The binder, a nanobody, covered a patch of β-strands and adjoining loops on the T9SS type A sorting domain-containing protein from Salegentibacter sp. BLCTC. This surface mixed charged side chains with aromatic and aliphatic ones.

Target sequence: KSSLNVSLAPNPVNSGGTMELLTDFPEEELETMHLSIHNLNGGLIQQMKSNSKSTNITLPYNLEIGVYILKIETKSIYKSLKFIVK

Starting nanobody: QVQLVESGGGLVQPGGSLRLSCAASGSISRFWVMGWYRQAPGEQRESVASMFSLGWIDYADSVKGRFTISRDNAKNTVALQMNSLKPEDTAVYYCHAGSREDEDGRLYWGQGTQVTVSS

Predicted starting complex, target first:
């Protein structure tokens, strides 16, 4: 019944920098975990698959400074996290 | 509030085909996932096919090559085409969907439709 937890660090992060996504999701959910990053207009910046509780996410160089959204999707779990590119 | 209504279940001989359909109330554009689960008597409910909003599709190994999931955004439906059916496919099939609500999602389930493959 407990809420599933995610964390993303560092935040803020530099353009071209690497963030670590940590989750406490069950392993069966990790098998289908899809990640995507969007700007505030909904434009897709990048996407990737992961099957691990810890995922390194490296951003493209030359991203504009601002707020971005990380979306995390599995068969049963949806999470949306804001982060800042400085 | 989302409601899901399945249709298309029934009795079929081995080797036959069925097409299940699931109608959703409202637009399916908010769903991050739609798909089908099944449950046979005495068994745990298992995922059969899942379609994600960015186009990813996952199938259970036991149905790959025989079942195809598809969606029709204009009709707000998702369908499961089931070919080459086997007695082991006998189960209640449930439509499910995950709707993006705020920063977290919410899961919805249909009431189920029976598929029986027998001879």
């Amino acid at each position: 019944k407990s809420s599933l937890n995610v964390s993303l660090a560092p935040n803020p992060v530099n353009s071209g920098g690497t963030m670590e996504l940590l989750t406490d999701f069950p392993e069966e959910e990790l098998e289908t975990m899809h990640l995507s990053i969007h700007n505030l207009n909904g434009g897709l910046i990048q996407q990737m698959k992961s099957n691990s509780k810890s995922t390194n996410i490296t951003l493209p160089y030359n991203l504009e400074i601002g707020v971005y959204i990380l979306k995390i999707e599995t068969k049963s779990i949806y999470k949306s996290l804001k982060f800042i590119v400085k | 509030q989302v409601q899901l209504v399945e249709s298309g279940g029934g009795l079929v001989q081995p080797g036959g085909s069925l097409r299940l359909s699931c109608a959703a109330s409202g637009s399916i554009s908010r769903f991050w996932v739609m798909g089908w689960y099944r449950q046979a008597p005495g068994e745990q409910r298992e995922s059969v096919a899942s379609m994600f909003s960015l186009g990813w599709i996952d199938y259970a190994d036991s149905v790959k090559g025989r079942f195809t999931i598809s969606r029709d955004n204009a009709k707000n439906t998702v369908a499961l085409q089931m070919n080459s059916l086997k007695p082991e496919d006998t189960a209640v099939y449930y439509c499910h969907a995950g709707s993006r609500e705020d920063e977290d999602g919410r899961l919805y389930w249909g009431q189920g439709t029976q598929v029986t493959v027998s001879s």

Residues are numbered sequentially along each chain, not by an antibody scheme. All structures, and every gain, loss or neutral effect, were computed rather than measured.

## Round 1: S50Y

Binder S50, in CDR2, lay against target K75. When tyrosine was introduced, predicted binding was about the same, and the starting design remained the running best. Y50 still met K75, and binder D58 gained a hydrogen bond to target H34, perhaps offsetting contacts that binder S47 and F52 lost with K75.

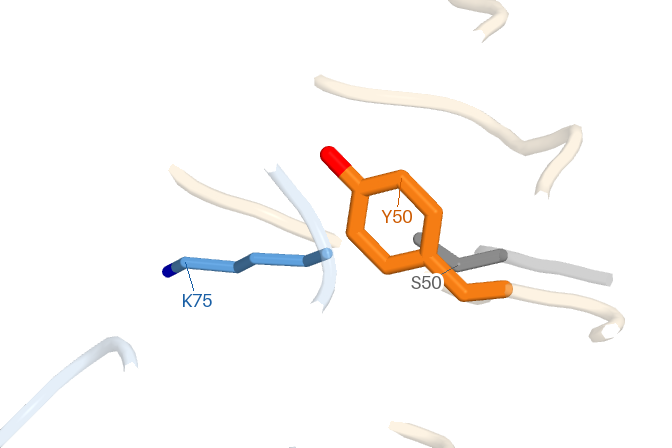
S50Y beside target K75, with the old side chain gray, the new one orange and target residues blue. In every panel, a dashed line is a polar contact in that particular model; the text follows the consensus of the predictions, so the two can differ.

## Round 2: D102G

Binder D102, in CDR3, only grazed target Y78. After D102G, the binder was predicted to bind more tightly, and the change was kept. G102 merely brushed target Y78 and S80, so the gain may have come from backbone freedom or removal of the charge.

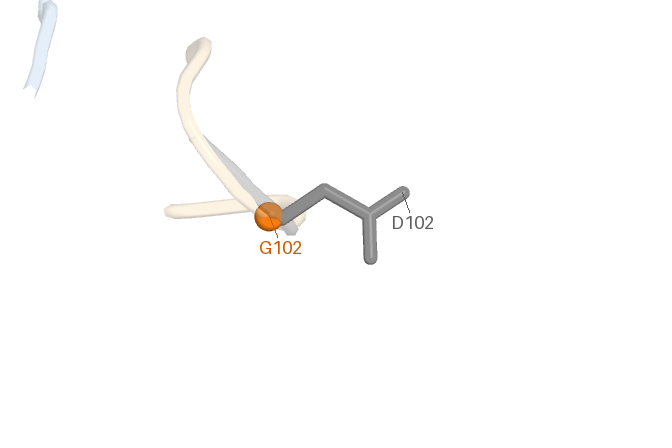
D102G, with no target residue close enough to draw.

## Round 3: L54K

Binder L54, in CDR2, lightly touched target S36, H38 and Q47. The lysine variant's predicted affinity was far below the running best, and it was discarded. No reliable pose emerged; a positive charge may be poorly accommodated here.

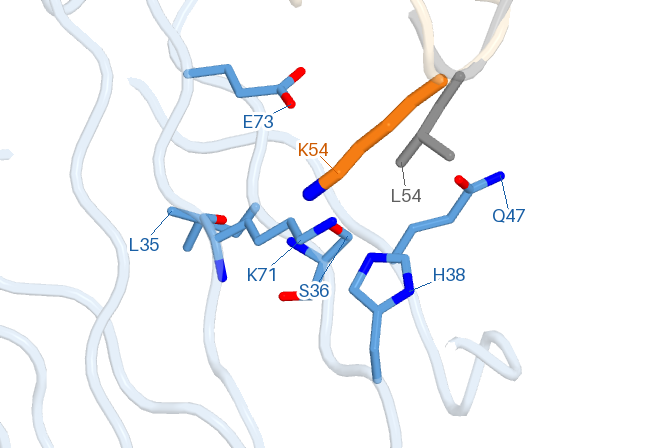
L54K laid onto the earlier pose, near target S36, H38, Q47 and K71.

## Round 4: G105E

Binder G105, in CDR3, shared a backbone hydrogen bond with target Y78. Glutamate greatly hurt predicted binding and was rejected. E105 rested against Y78 without that bond. The backbone bond from binder E103 to target S80 and the salt bridge from binder D104 to target K79 also disappeared, suggesting that the side chain displaced the loop.

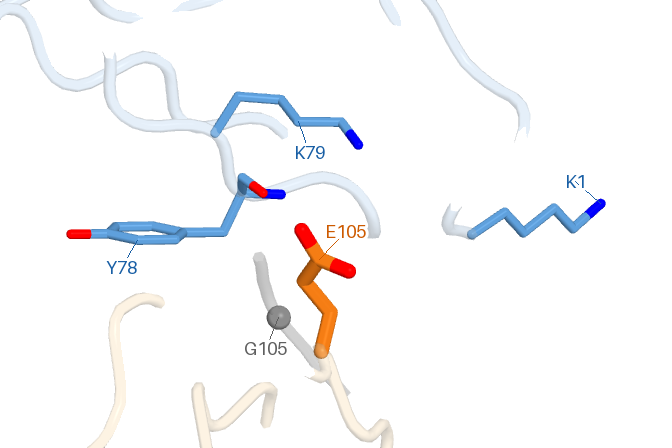
G105E with target K1, Y78 and K79.

## Round 5: S53D, E103F, D104E and G105D

Binder S53, in CDR2, grazed target E73, while E103, D104 and G105 tied CDR3 to target S80, K79 and Y78, respectively. The estimate for the four changes was a large loss of affinity, and none was kept. Without a dependable pose or separate tests, the loss could not be assigned to one change.

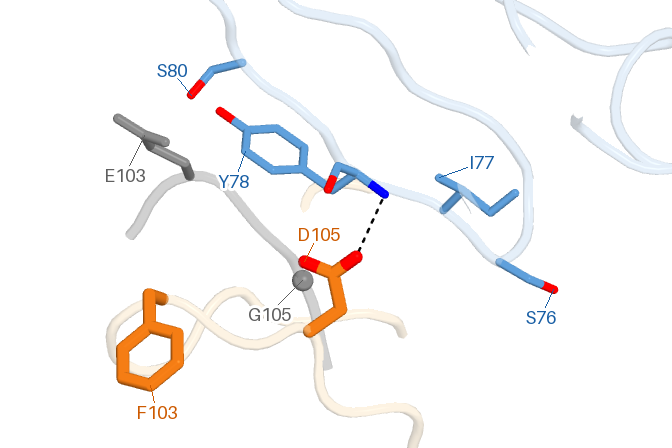
G105D and E103F with target S76, I77, Y78 and S80.

## Round 6: R30S

Binder R30, in CDR1, had no stable contact with the target. With serine introduced, predicted binding was essentially unchanged, and arginine stayed. S30 made no stable contact either, consistent with a position outside the interface.

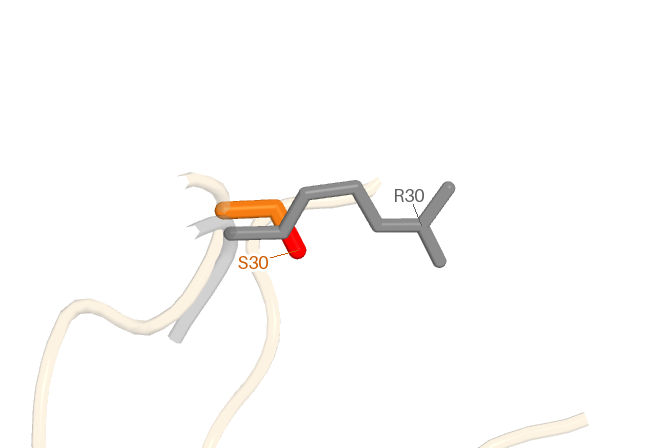
R30S, with no target residue near enough to show.

## Round 7: G102H

Binder G102 sat at the fringe of target Y78 and S80. After G102H, the binder was expected to bind more loosely, so glycine stayed. H102 found no lasting contact, and binder G105 lost its backbone bond to target Y78. Glycine probably permitted a loop shape less accessible to histidine or aspartate.

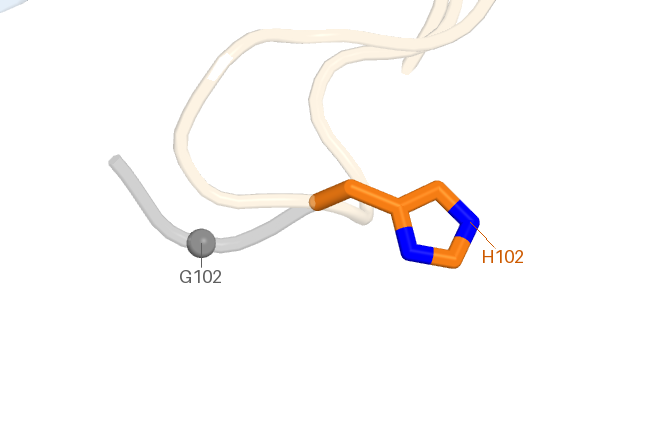
G102H, with the old binder laid onto the new pose and no target residue close enough to draw.

## Round 8: D58Y

Binder D58, in CDR2, rested against target K75. The tyrosine variant had lower predicted affinity than the running best and was dropped. The binder adopted a different pose, with Y58 against target S54, possibly because the ring did not fit the original arrangement.

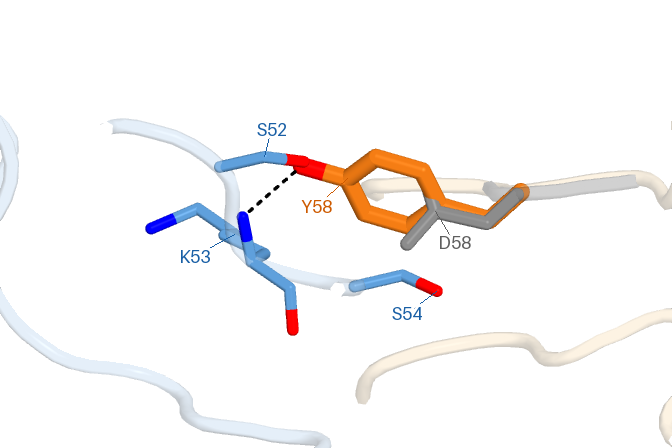
D58Y near target S52, K53 and S54, with the old binder laid onto the new pose.

## Round 9: W56F

Binder W56, in CDR2, covered target H34, Q47 and K49. Phenylalanine made little difference to predicted binding and was not adopted. F56 lost Q47 but retained H34 and K49, suggesting that a smaller ring supplied most of the useful packing.

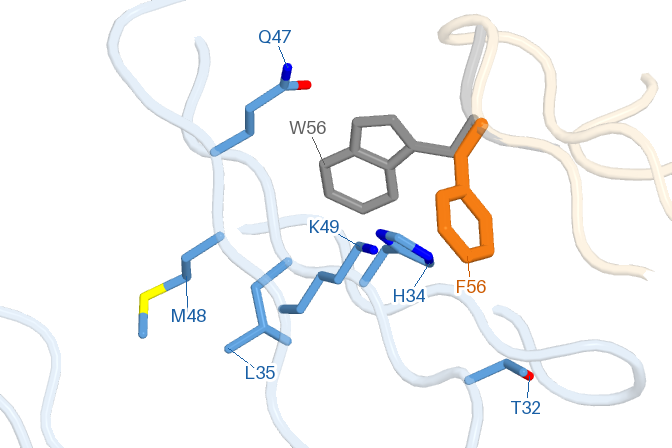
W56F with target H34, Q47, M48 and K49.

## Round 10: L107Q

Binder L107, in CDR3, contacted target S76. The estimate for glutamine was a gain in affinity, and the change joined D102G in the running best. Q107 touched the same serine, so the contacts did not explain the gain, although an amide may suit this polar neighbor better.

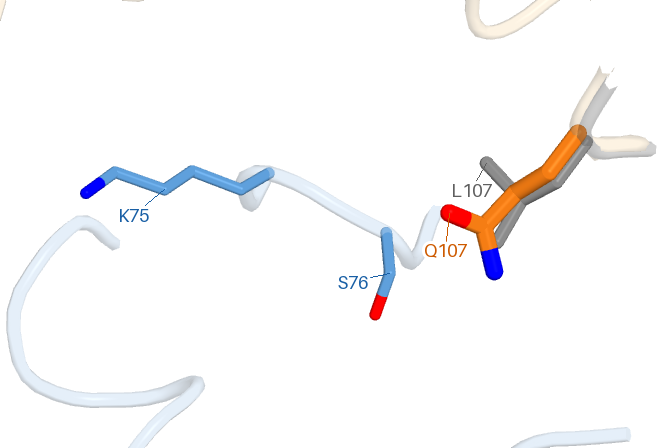
L107Q beside target K75 and S76.

## Round 11: S50T, S53A, L54W and G102F

Binder S50 lay against target K75, whereas binder S53, L54 and G102 made only glancing contacts. When all four were changed, predicted binding was severely impaired, and the set was discarded. W54 settled on target H34 and E73, which binder F52 lost, and the backbone bond to target Y78 broke. New contacts, including a salt bridge from binder R100 to target E73, apparently did not compensate; no single cause was isolated.

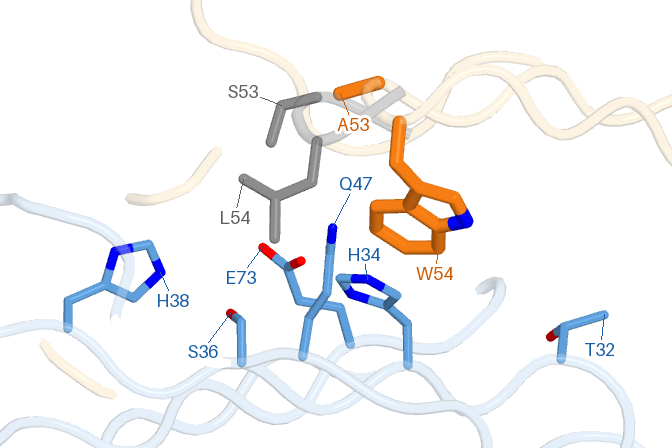
L54W and S53A with target H34, H38 and E73.

## Round 12: D104Y

Binder D104 formed a salt bridge with target K79. After D104Y, the binder was predicted to bind much as before, and the running best stood. Y104 packed against target L4, I77 and K79 and hydrogen-bonded to the backbones of L4 and Y78. Binder E103 took over the salt bridge, but it and G105 lost their backbone bonds, so gains and losses seemed to cancel.

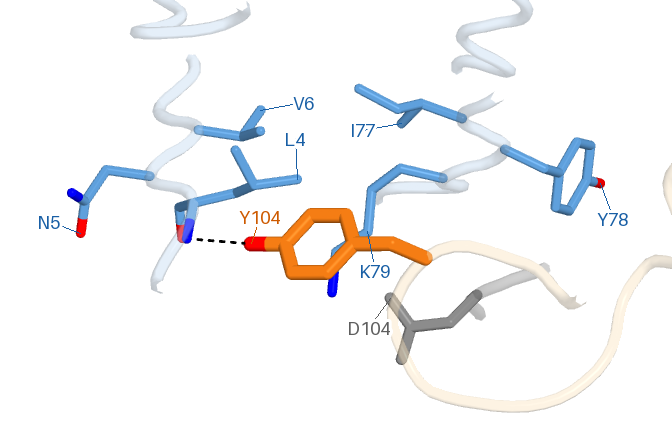
D104Y with target L4, I77, Y78 and K79.

## Round 13: W32R, R100Y, E103D and G105A

Binder W32, in CDR1, lay across target E73, S76, I77 and Y78 and hydrogen-bonded to the T74 backbone. In CDR3, R100 and G105 engaged target Y78, and E103 engaged target S80. The combined variant's predicted affinity was far lower, and it was rejected. Its pose could not be placed with confidence. Losing the well-connected tryptophan was a plausible cause, but was not tested alone.

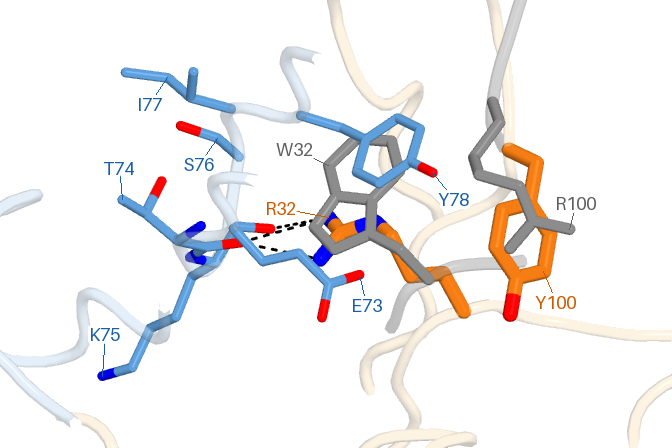
W32R and R100Y with target E73 through Y78.

## Round 14: G105D

Binder G105 paired with the backbone of target Y78. Aspartate strongly hurt predicted binding and was not kept. D105 reached that backbone through its side chain instead, but the binder's E103 backbone bond and D104 salt bridge were lost, and new CDR2 contacts did not make up the difference. As with glutamate, added bulk or negative charge probably disturbed the loop.

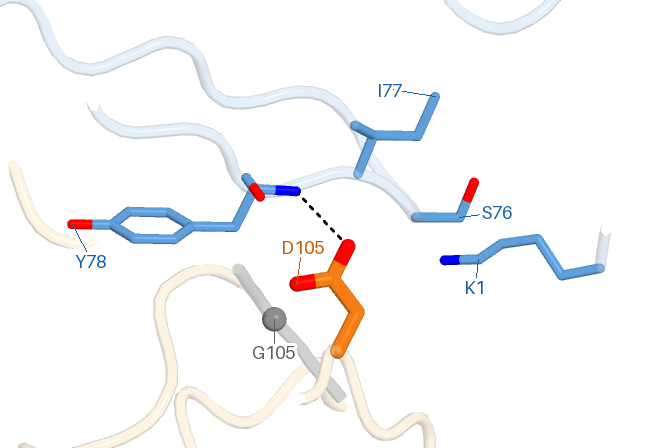
G105D with target K1, S76, I77 and Y78.

## Round 15: V33I

Binder V33, in CDR1, skimmed target T74 and K75. The estimate for isoleucine was no real difference in affinity, so valine stayed. I33 packed against K75 while binder S50 ceased to, apparently an even trade.

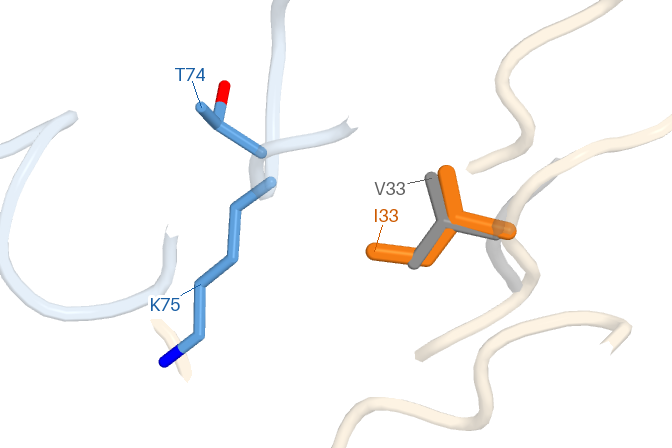
V33I beside target T74 and K75.

## Round 16: R100Y

Binder R100 leaned on target Y78, close to the like charge of target K71. With tyrosine introduced, predicted binding was impaired, and the change was dropped. Y100 kept the Y78 contact and removed the charge, but binder E103 and G105 lost their backbone bonds, which probably cost more.

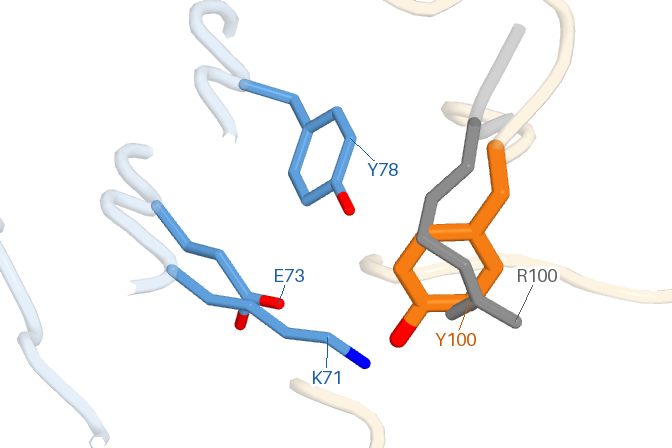
R100Y with target K71, E73 and Y78.

## Round 17: D104S

Binder D104 paired its charge with target K79. After D104S, weaker binding was predicted, and aspartate stayed. S104 offered K79 only a hydrogen bond, and the backbone bond to target Y78 was lost, although binder R100 gained a salt bridge to target E73. Unlike tyrosine, serine was presumably too small to compensate through packing.

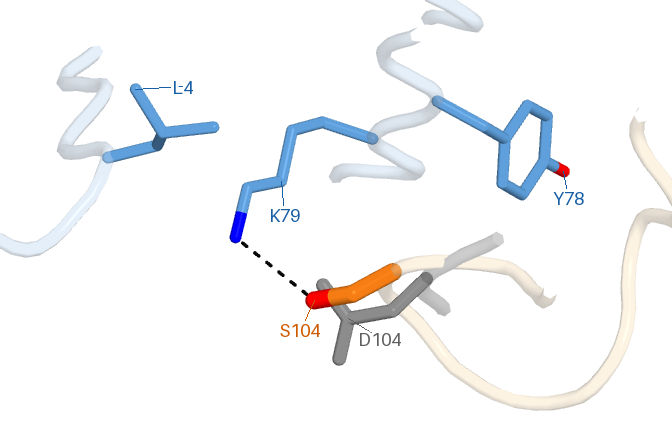
D104S with target L4, Y78 and K79.

## Round 18: I28L, D58E, R100T and D104Y

Binder I28, in CDR1, had no stable target contact. Binder D58 and D104 formed salt bridges with target K75 and K79, respectively, and binder R100 lay on target Y78. The variant's predicted affinity exceeded the running best, and all four changes were kept.

L28 remained uninvolved, while the longer E58 hydrogen-bonded to target H34 and formed a salt bridge with target K49. T100 held Y78 without placing a positive charge near target K71. Y104 repeated its round 12 contacts, again pairing with the Y78 backbone as binder E103 and G105 lost their backbone bonds. Since D104Y alone had been neutral, the gain probably required at least one accompanying change.

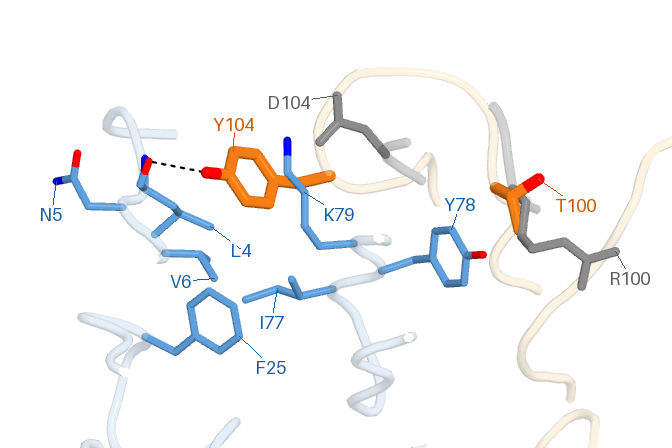
D104Y and R100T with target L4, I77, Y78 and K79.

## The best design and what the target favors

The round 18 variant was best overall, carrying I28L, D58E, R100T, D102G, D104Y and L107Q. Its predicted binding was far better than that of the starting design, and its interface was modelled with moderate confidence.

Final sequence: QVQLVESGGGLVQPGGSLRLSCAASGSLSRFWVMGWYRQAPGEQRESVASMFSLGWIEYADSVKGRFTISRDNAKNTVALQMNSLKPEDTAVYYCHAGSTEGEYGRQYWGQGTQVTVSS

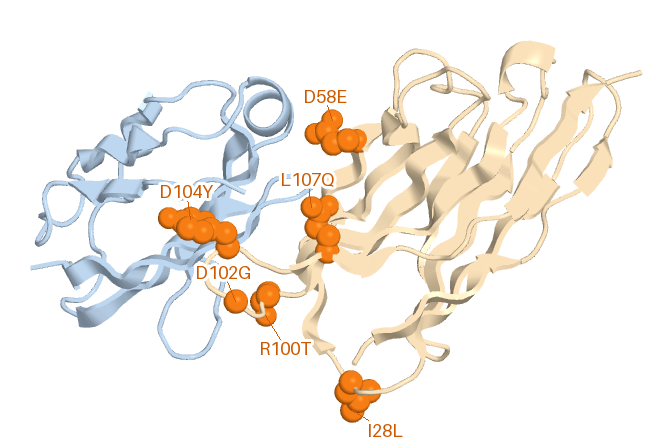
The final complex, with the target pale blue, the binder pale orange and side chains that differ from the start as orange spheres.

The predictions favored an aromatic core on the binder: W32 across target E73 and S76 to Y78, F52 against target H34 and E73 to K75, and tryptophan or phenylalanine at 56 over target H34 and K49. Around it, binder S47, E58 and E103 gave polar or acidic partners to target K75, K49 and K79.

In CDR3, they favored glycine at 102 and 105, glutamine at 107, and aspartate or tyrosine at 104, with a backbone bond to target Y78 preserved. Binder T100 and E58 were supported only in combination. The predictions argued against acidic residues at binder position 105, lysine at 54, histidine at 102, serine at 104 and tyrosine at 58 or 100.